# A nanobody against endoribonuclease YbeY

The target is endoribonuclease YbeY from Candidatus Woykebacteria, and the binder is a 122-residue nanobody. Every structure and binding outcome here is a computed prediction, with no affinity experiment behind it.

Target sequence: MFKVNCIIEPHYPVATKFLRSSVHKILDLLKMKSNTEVSVSIIGDRKMKLLNTQFASTTETTDVLSFSQIETMPASNFVDSVSSKYLYIGDIAISYPQAIKNAIKDEDLVDTAIQKLLVHGLLHLLGYDHQTPSDEMYMKKLHNNIMKELMVEEGV

Starting design: QVQLVESGGGSVQPGGSLRLSCVVSGYTSSVFGVGWFRQVPGKGLEWVSGIILVLGRTYYADSVKGRFTISQDNAKNTVYLQMNSLKPEDTAMYYCAAARATRSGRVTIAYWGKGTQVTVSS

Predicted complex (target, then binder):
């Protein structure tokens, strides 16, 4: 079973069970090993701006950031998975205010907007990126396929 | 540059408590997280605990979980390691280390302190 650690800032109406089930399903669709651990934080724009400054040297907020800890040299890792039953792949931080803005823009439910950001963050943690136009196209295709599967499971 | 200074080490009997401090100075806004590591002479470096400063999310090695607590005081740029129920096997040189996030989102240790000795002996 995947280990999904969630922290939600107190005033955001997001169910922990929704986050866990969404991440679990995404990891399963990506064929990840059952000993995978990841953390998800739902935060506001103030904390997101602080994090984005560390990532991109900017004071602007963003909708999602991911911080990967998949390394083979434990002494250089911030979290050392070698001493644990689980492989810790990293952290995803999502701005709830930006997820609302995305939901309005895309005419989605907020929960759907959060799932889109979870997919994007998990793909980035796992090393999918936009280095070339073909990488970008593949990542978009994979993202869309995962979202399609998430919506089928929720529909009934 | 980031500088790290540990303090609070010392000698204590088994079952005792100590609190280590790690004062972070320099370009502190660049520090994504702070970790504690320990080393017994002749052995490799062992990760103990870590905290992501902005998120407040904490991590512990299985060997210290339930006994050690990592915390922060952002006003003092200080990270603490409260060590309770100390055992002789906790005897080591303790180092704090600062992690940075790269543009690619990788998190890695970039700066090390000089260490503080903890000795647990009957």
């Amino acid at each position: 079973m995947f280990k999904v650690n969630c922290i939600i800032e107190p005033h955001y109406p997001v169910a922990t069970k929704f986050l866990r089930s969404s991440v679990h399903k995404i990891l399963d669709l990506l064929k990840m090993k059952s000993n995978t651990e990841v953390s998800v934080s739902i935060i506001g724009d103030r904390k997101m701006k602080l994090l984005n400054t560390q990532f991109a040297s900017t004071t602007e907020t963003t909708d999602v950031l991911s911080f990967s800890q998949i390394e083979t040299m434990p002494a250089s890792n911030f979290v050392d998975s070698v001493s644990s039953k689980y492989l810790y792949i990293g952290d995803i931080a999502i701005s709830y205010p930006q997820a609302i803005k995305n939901a309005i823009k895309d005419e989605d439910l907020v929960d759907t907007a959060i799932q889109k950001l979870l997919v994007h963050g998990l793909l980035h943690l796992l090393g999918y990126d936009h280095q070339t136009p073909s990488d970008e196209m593949y990542m978009k295709k994979l993202h869309n396929n995962i979202m399609k599967e998430l919506m089928v499971e929720e529909g009934v | 540059q980031v500088q790290l200074v540990e303090s609070g080490g010392g000698s204590v009997q088994p079952g005792g408590s100590l609190r280590l401090s790690c004062v972070v100075s320099g370009y502190t806004s660049s520090v994504f997280g702070v970790g504690w590591f320990r080393q017994v002479p002749g052995k490799g470096l062992e990760w103990v605990s870590g905290i992501i400063l902005v998120l407040g999310r904490t991590y512990y090695a299985d060997s210290v979980k339930g006994r050690f607590t990592i915390s922060q005081d952002n006003a003092k740029n200080t990270v603490y390691l409260q060590m309770n129920s100390l055992k002789p096997e906790d005897t080591a040189m303790y180092y704090c280390a600062a992690a940075r996030a790269t543009r690619s989102g990788r998190v890695t240790i970039a700066y090390w302190g000089k260490g503080t000795q903890v000795t647990v002996s009957s």

Numbering runs sequentially along each chain, without an antibody scheme.

The binder's Phe32 in CDR1, with Val54 and Leu55 in CDR2, rests against a target helix bearing Lys47, Leu50 and Leu51. Arg57 and Tyr59 of CDR2 lie over the target's strands near Ser39 and Asp91. CDR3 follows the target's Phe67 to Glu71 stretch, and the binder's Trp47, Ile52, Ala99, Val107 and Ile109 surround target Phe78.

Each step mutates the baseline, the best design so far. Mutations come in pairs, so their individual effects can only be inferred.

## The helix face and nearby loops

Step 1 makes Phe32Leu and Arg106Ile. Phe32 packs against target Leu51 and Phe67, while Arg106 forms a salt bridge with target Glu71 and hydrogen-bonds to the Ile70 backbone. This variant is predicted to bind less tightly than the baseline. Leu32 only grazes the helix, and Ile106 touches Glu71 without either polar bond. Shorter reach and lost charge pairing may both contribute.

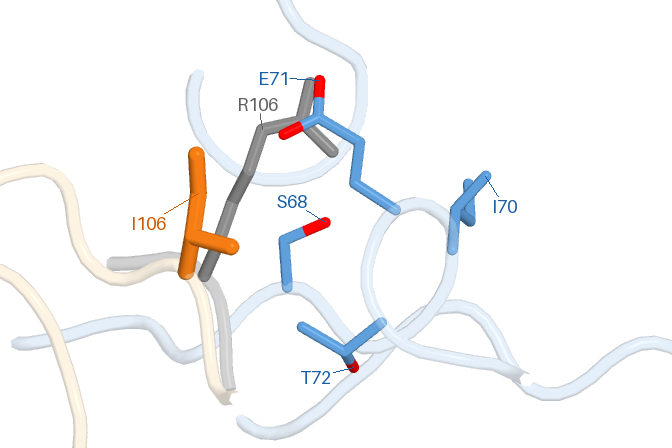
Arg106Ile beside target Ile70 and Glu71, with the old side chain gray, the new one orange and target residues blue. These views use one predicted model apiece and draw its polar contacts as dashes; the discussion ignores those that don't recur across predictions.

Step 2 pairs Gly33Val with Val54Ile. Gly33 brushes target Phe78, and Val54 sits on the helix at Lys47, Leu50 and Leu51. Think of this pair as a predicted downgrade to binding. Ile54 keeps those partners and adds target Gln54, but Val33 makes no lasting contact and the binder shifts. Added bulk may disturb the seating more than the new contacts can offset.

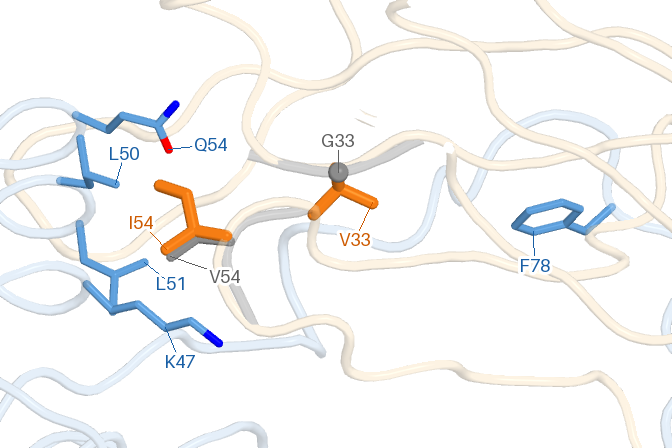
Val54Ile and Gly33Val with target Lys47, Leu50, Leu51, Gln54 and Phe78.

Step 3 tries Phe32Pro and Ala101Gly. Phe32 covers target Leu51 and Phe67, and Ala101 in CDR3 just reaches target Gln54. This form is predicted to grip much less tightly. No reliable complex emerges. Proline removes the aromatic ring and constrains CDR1, while glycine may loosen CDR3.

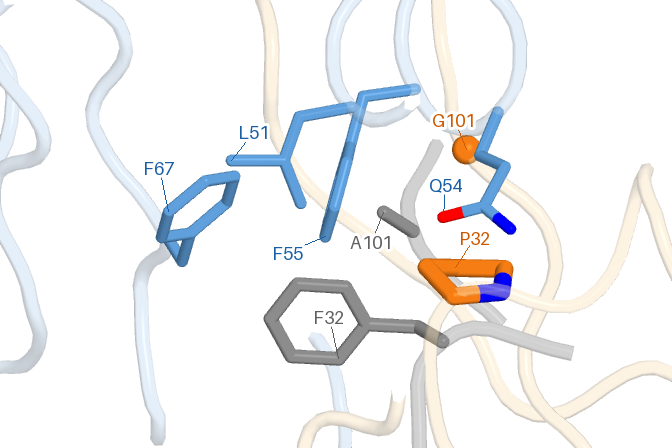
Phe32Pro and Ala101Gly near target Leu51, Gln54, Phe55 and Phe67.

## The strand surface and helix patch

Step 4 introduces Arg57Lys and Ser104Gly. Arg57 lies on target Ile7 and Ser39, hydrogen-bonds to Ser41 and the Val40 backbone, and forms a salt bridge with Asp91. Ser104 skims target Phe55. The variant is predicted to bind about as tightly as the baseline, which stays. Lys57 retains only Ile7, and Gly104 grazes target His124. Arginine's polar network may be worth less than it looks, or new packing by the binder's Phe32 and Val107 on target Phe55 may compensate.

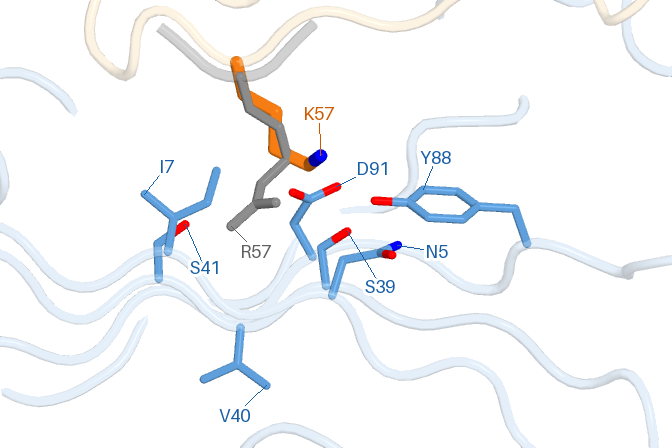
Arg57Lys over target Ile7, Ser39, Val40, Ser41 and Asp91.

Step 5 combines Val34Ile and Val54Lys. Val34 is marginally in contact with target Phe78, and Val54 rests on Lys47, Leu50 and Leu51. The prediction is a large downgrade, with no dependable pose. Lysine would put a charge against the target's leucines and beside its Lys47, a plausible cause, though Ile34 could also disturb the nanobody's core.

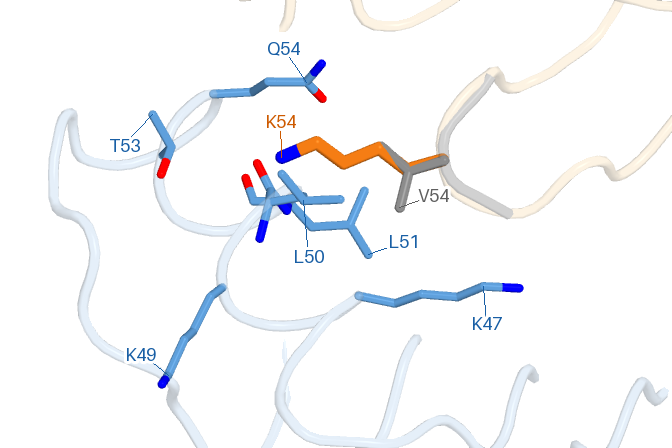
Val54Lys laid onto the baseline pose, near target Lys47, Leu50 and Leu51.

Step 6 joins Phe32Leu to Arg103Pro. Phe32 contacts target Leu51 and Phe67, while Arg103 only brushes Phe55. The modelled grip is far weaker, and the binder's placement is uncertain. Leu32 still allowed a pose in step 1, so proline may add harm by reshaping CDR3.

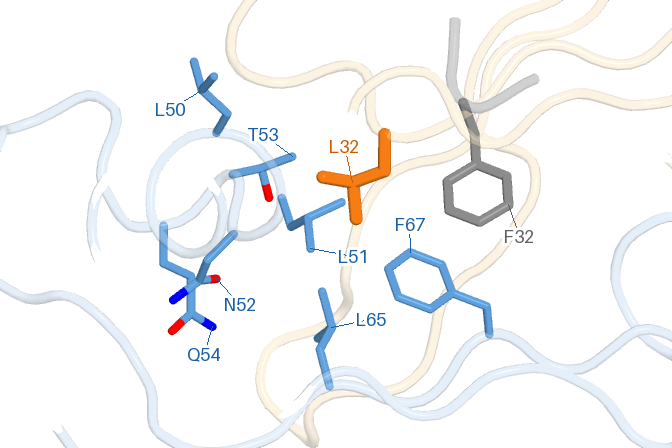
Phe32Leu among target Leu51, Gln54 and Phe67.

## Around target Phe67 and Phe78

Step 7 makes Gly35Phe and Ile52Tyr. Gly35 lightly touches target Phe78, and Ile52 packs against it. This variant is predicted to bind less tightly than the baseline. The pose moves: Phe35 meets target Ile70, Tyr52 meets Phe67, and the binder's Leu55 leaves target Ile43. The new rings probably crowd the space that accommodates Phe78.

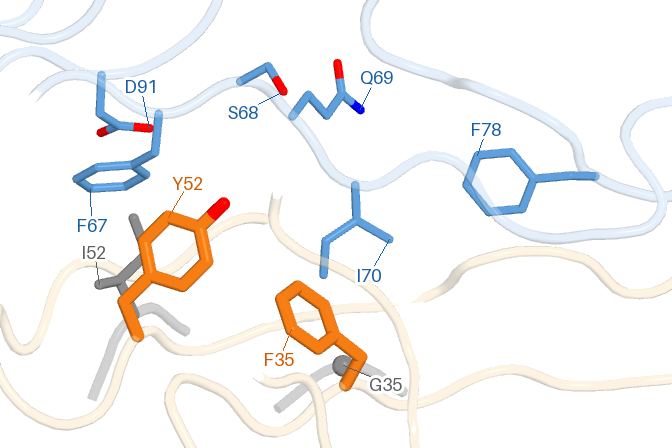
Ile52Tyr and Gly35Phe with target Phe67, Ile70 and Phe78.

Step 8 tries Phe32Arg and Ser104Lys, replacing the ring on target Leu51 and Phe67 and a serine at the edge of Phe55. Think of these as a severe predicted downgrade. The complex is too uncertain to yield contacts, but positive charges seem poorly suited to this hydrophobic patch.

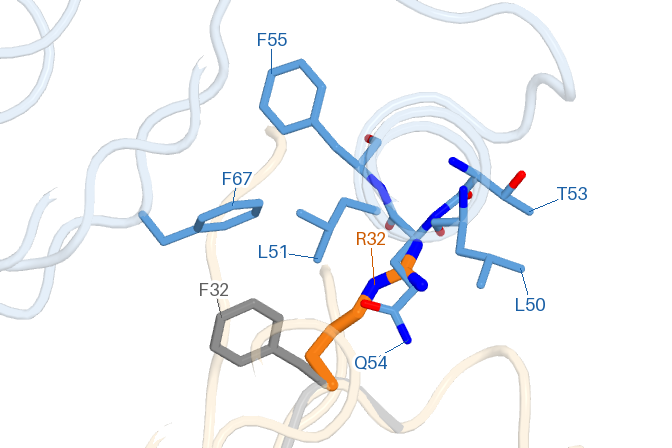
Phe32Arg laid onto the baseline pose, near target Leu51, Phe55 and Phe67.

## CDR2 and CDR3 contacts

Step 9 pairs Arg57Phe with Thr102Phe. Arg57 bonds to target Val40, Ser41 and Asp91, and Thr102 grazes Phe55. This form is expected to grip about as tightly as the baseline and is not kept. Phe57 spreads across target Asn5 to Ile7 and Ser39 to Ser41, while Phe102 remains peripheral. Elsewhere the binder gains contacts but loses those from Val31 to target Gln54 and from Leu55 to target Ile43. Nonpolar packing can apparently stand in for arginine's polar bonds.

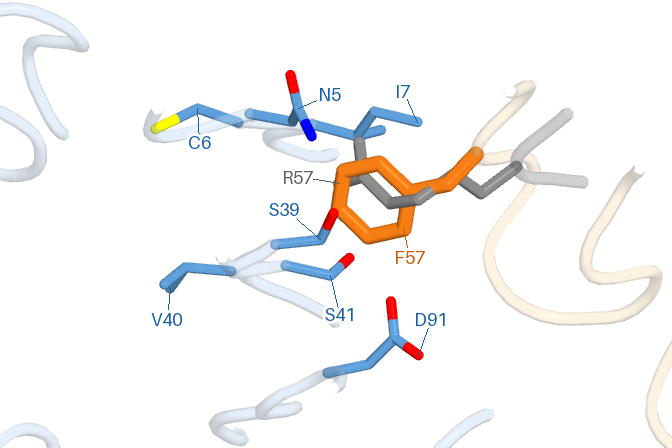
Arg57Phe against target Asn5, Cys6, Ile7, Ser39, Val40 and Ser41.

Step 10 introduces Val31His and Val107Met. The Val31 backbone hydrogen-bonds to target Gln54, and Val107 nestles among Phe67, Gln69 and Phe78. The variant is predicted to bind far less tightly, without a trustworthy pose. Methionine may be too long for that niche, although histidine could also unsettle CDR1.

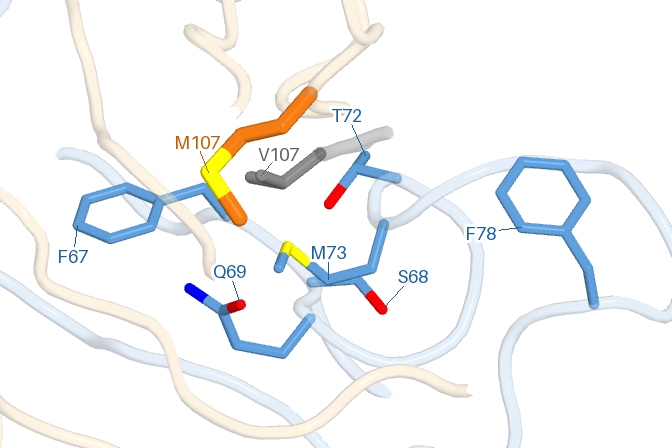
Val107Met near target Phe67, Gln69 and Phe78.

Step 11 combines Gly33Tyr and Leu55His. Gly33 borders target Phe78, and Leu55 bridges Ile43 and Leu51. This is a large predicted downgrade, and the binder finds no clear position. Tyrosine may lack room, as valine may have in step 2, and polar histidine is a doubtful match for the aliphatic surface.

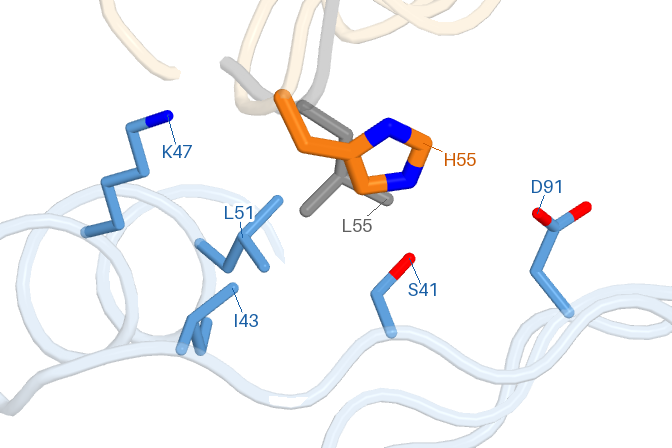
Leu55His laid onto the baseline pose, near target Ile43 and Leu51.

Step 12 makes Tyr59Gln and Ile109His. Tyr59 packs against target Phe78, Val79 and Tyr88 and hydrogen-bonds to Tyr88 and Asp91. Ile109 covers target Ser76 and Phe78 and shares a backbone hydrogen bond with Ser76. This form is predicted to grip less tightly. The pose shifts, Gln59 holds only Tyr88, and His109 loses steady contact. Polar replacements probably give up useful hydrophobic packing.

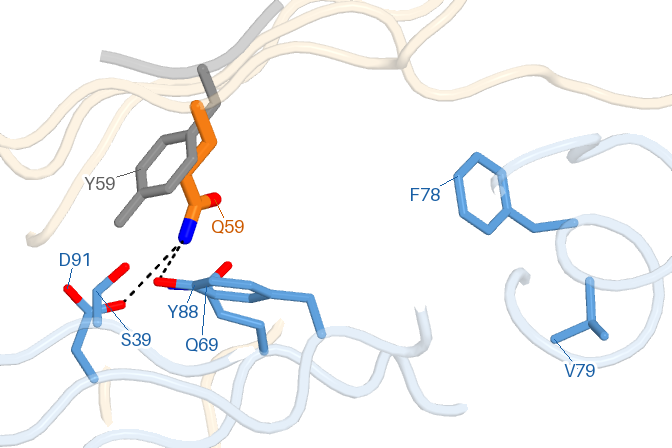
Tyr59Gln with target Phe78, Val79, Tyr88 and Asp91.

## Glycines and neighbouring positions

Step 13 tries Gly35Arg and Gly105Asp. Gly35 sits at the fringe of target Phe78, and Gly105 makes a backbone hydrogen bond with Ser68. The variant is predicted to bind much less tightly than the baseline, with no credible pose. Arginine may crowd position 35, as phenylalanine seemed to, and aspartate may hinder the close backbone approach at 105.

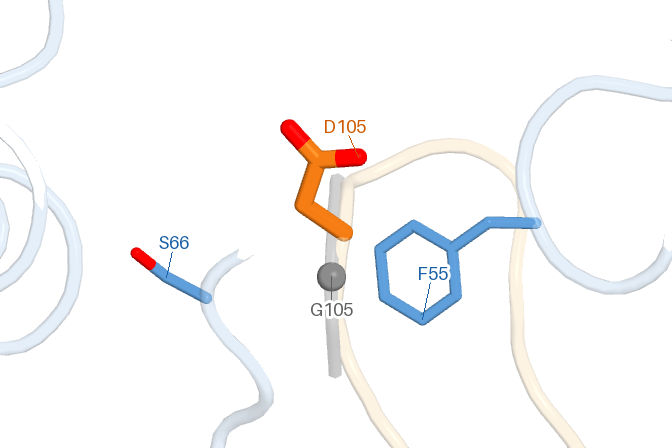
Gly105Asp near target Phe55 and Ser66.

Step 14 pairs Gly33Arg with Gly105Pro, again changing glycines beside target Phe78 and Ser68. Think of this as a steep predicted downgrade. No contacts can be read reliably. Arginine adds bulk at 33, while proline lacks a backbone NH and cannot adopt many of glycine's conformations.

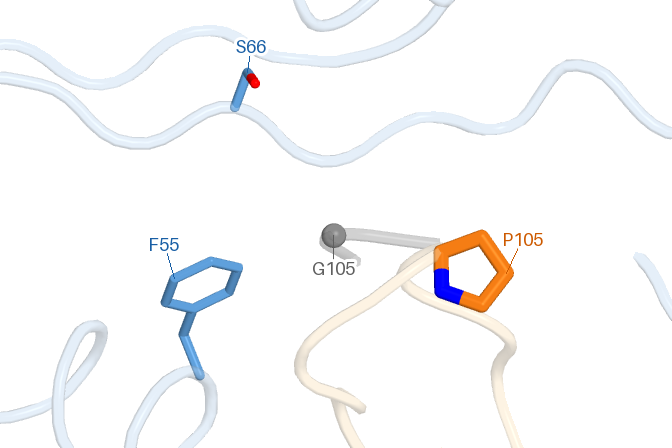
Gly105Pro laid onto the baseline pose, near target Phe55 and Ser66.

Step 15 introduces Leu55Val and Thr108Ile. Leu55 rests on target Ile43 and Leu51, and Thr108 skims Ser76. The computed grip is far weaker, and the pose is unresolved. Valine may be too short to bridge the patch, but nothing in the contacts explains so large a loss from such mild changes.

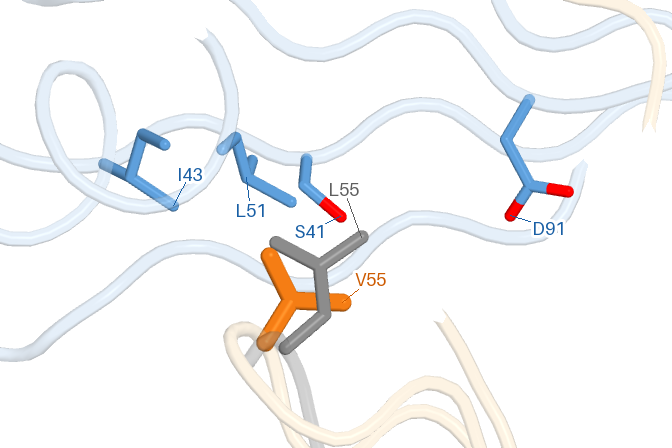
Leu55Val beside target Ser41, Ile43 and Leu51.

## The strand surface and flanking contacts

Step 16 combines Ser29Thr and Arg57Met. The Ser29 backbone hydrogen-bonds to target Gln54, and Arg57 ties into Val40, Ser41 and Asp91. This variant is predicted to bind more tightly and becomes the baseline. Thr29 only brushes Gln54, while Met57 lies along target Asn5, Cys6, Ile7 and Ser39. The binder also gains contacts from Ile52 to target Asp91, Tyr59 to Ser39, and Ile109 to Asn77. Methionine may fit these strands without the cost of burying a charge, and more flexibly than phenylalanine, though Thr29 could share the credit.

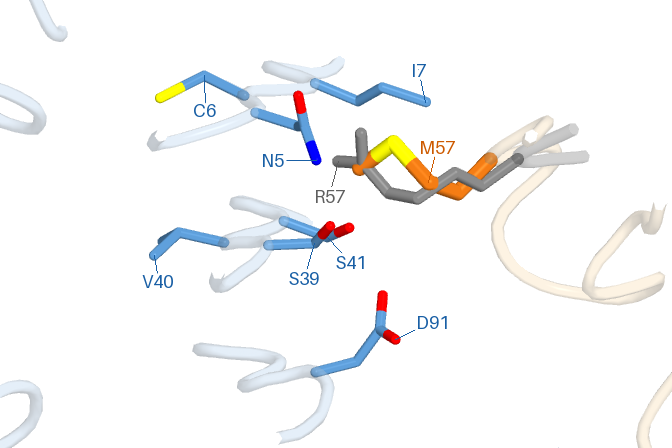
Arg57Met over target Asn5, Cys6, Ile7 and Ser39.

Step 17 applies Phe32Leu and Arg103Pro to this baseline, where Phe32 packs against target Phe67 and Arg103 grazes Phe55. The pair is a large predicted downgrade, leaving no convincing pose. As in step 6, losing the ring while constraining CDR3 is the likely problem.

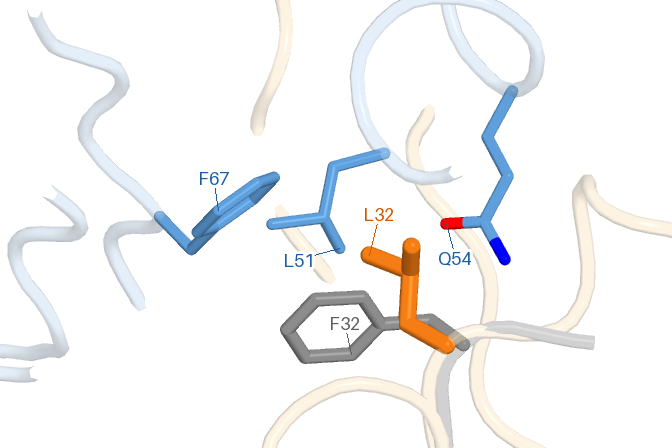
Phe32Leu laid onto the baseline pose, near target Leu51, Gln54 and Phe67.

Step 18 makes Tyr59Leu and Ile109Leu. Tyr59 now hydrogen-bonds to target Ser39, Tyr88 and Asp91 and packs against Val79 and Tyr88. Ile109 contacts target Ser76, Asn77 and Phe78. This form is predicted to grip more tightly and becomes the baseline. Leu59 rests on target Asn5 and Tyr88, while Leu109 preserves isoleucine's contacts, including the backbone bond to Ser76. The binder's Asp62 gains a salt bridge with target Lys3, and Ile52 leaves Phe78. Set against step 12, this suggests that nonpolar fit at these positions matters more than tyrosine's hydrogen bonds.

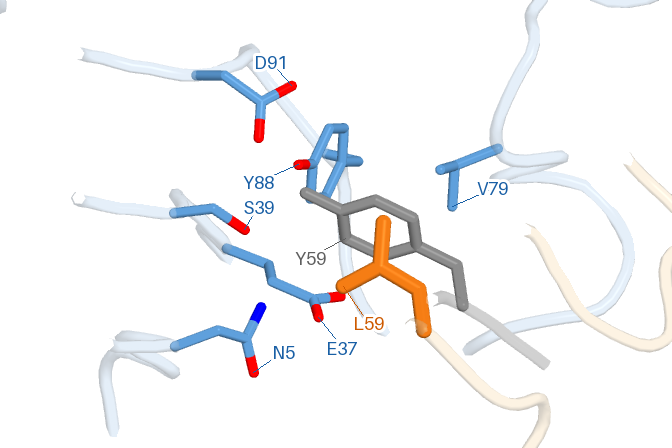
Tyr59Leu with target Asn5, Ser39, Tyr88 and Asp91.

## What the target asks of a binder

The best design carries Ser29Thr, Arg57Met, Tyr59Leu and Ile109Leu. It is predicted to bind far more tightly than the starting design, with a confidently modelled interface.

Final design: QVQLVESGGGSVQPGGSLRLSCVVSGYTTSVFGVGWFRQVPGKGLEWVSGIILVLGMTLYADSVKGRFTISQDNAKNTVYLQMNSLKPEDTAMYYCAAARATRSGRVTLAYWGKGTQVTVSS

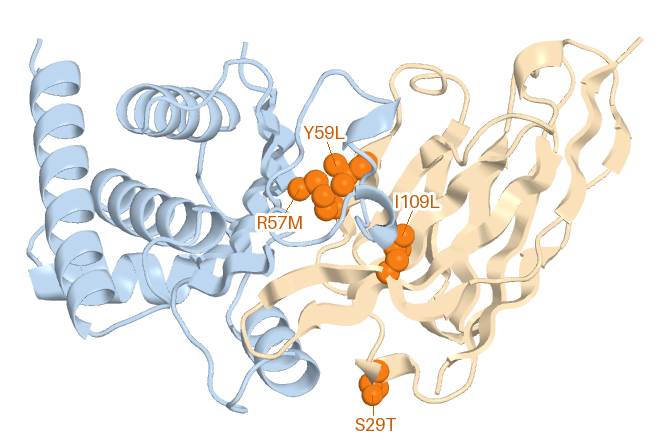
The whole final complex, with the target pale blue, the binder pale orange and side chains that differ from the start as orange spheres.

The predictions favor a largely hydrophobic binding face. On the helix side, that means aromatic Phe32 against target Phe55 and Phe67, compact Val54 on Leu50 and Leu51, and Leu55 reaching Ile43. Over the strands, they favor flexible, uncharged Met57 and Leu59. The binder's Trp47, Ala99 and Leu109 hold target Phe78, with Val107 nearby on Phe67 and Gln69.

Polar support comes from backbone bonds to target Ser68, Ser76 and Phe78, and from salt bridges joining the binder's Arg106 to target Glu71 and its Asp62 to target Lys3.

With the caveat that no mutation is tested alone, the predictions favor keeping the binder's glycines at 33, 35 and 105. They argue against charge at 32 or 54, histidine at 55 or 109, extra bulk at 52 or 107, and new prolines in the contacting loops.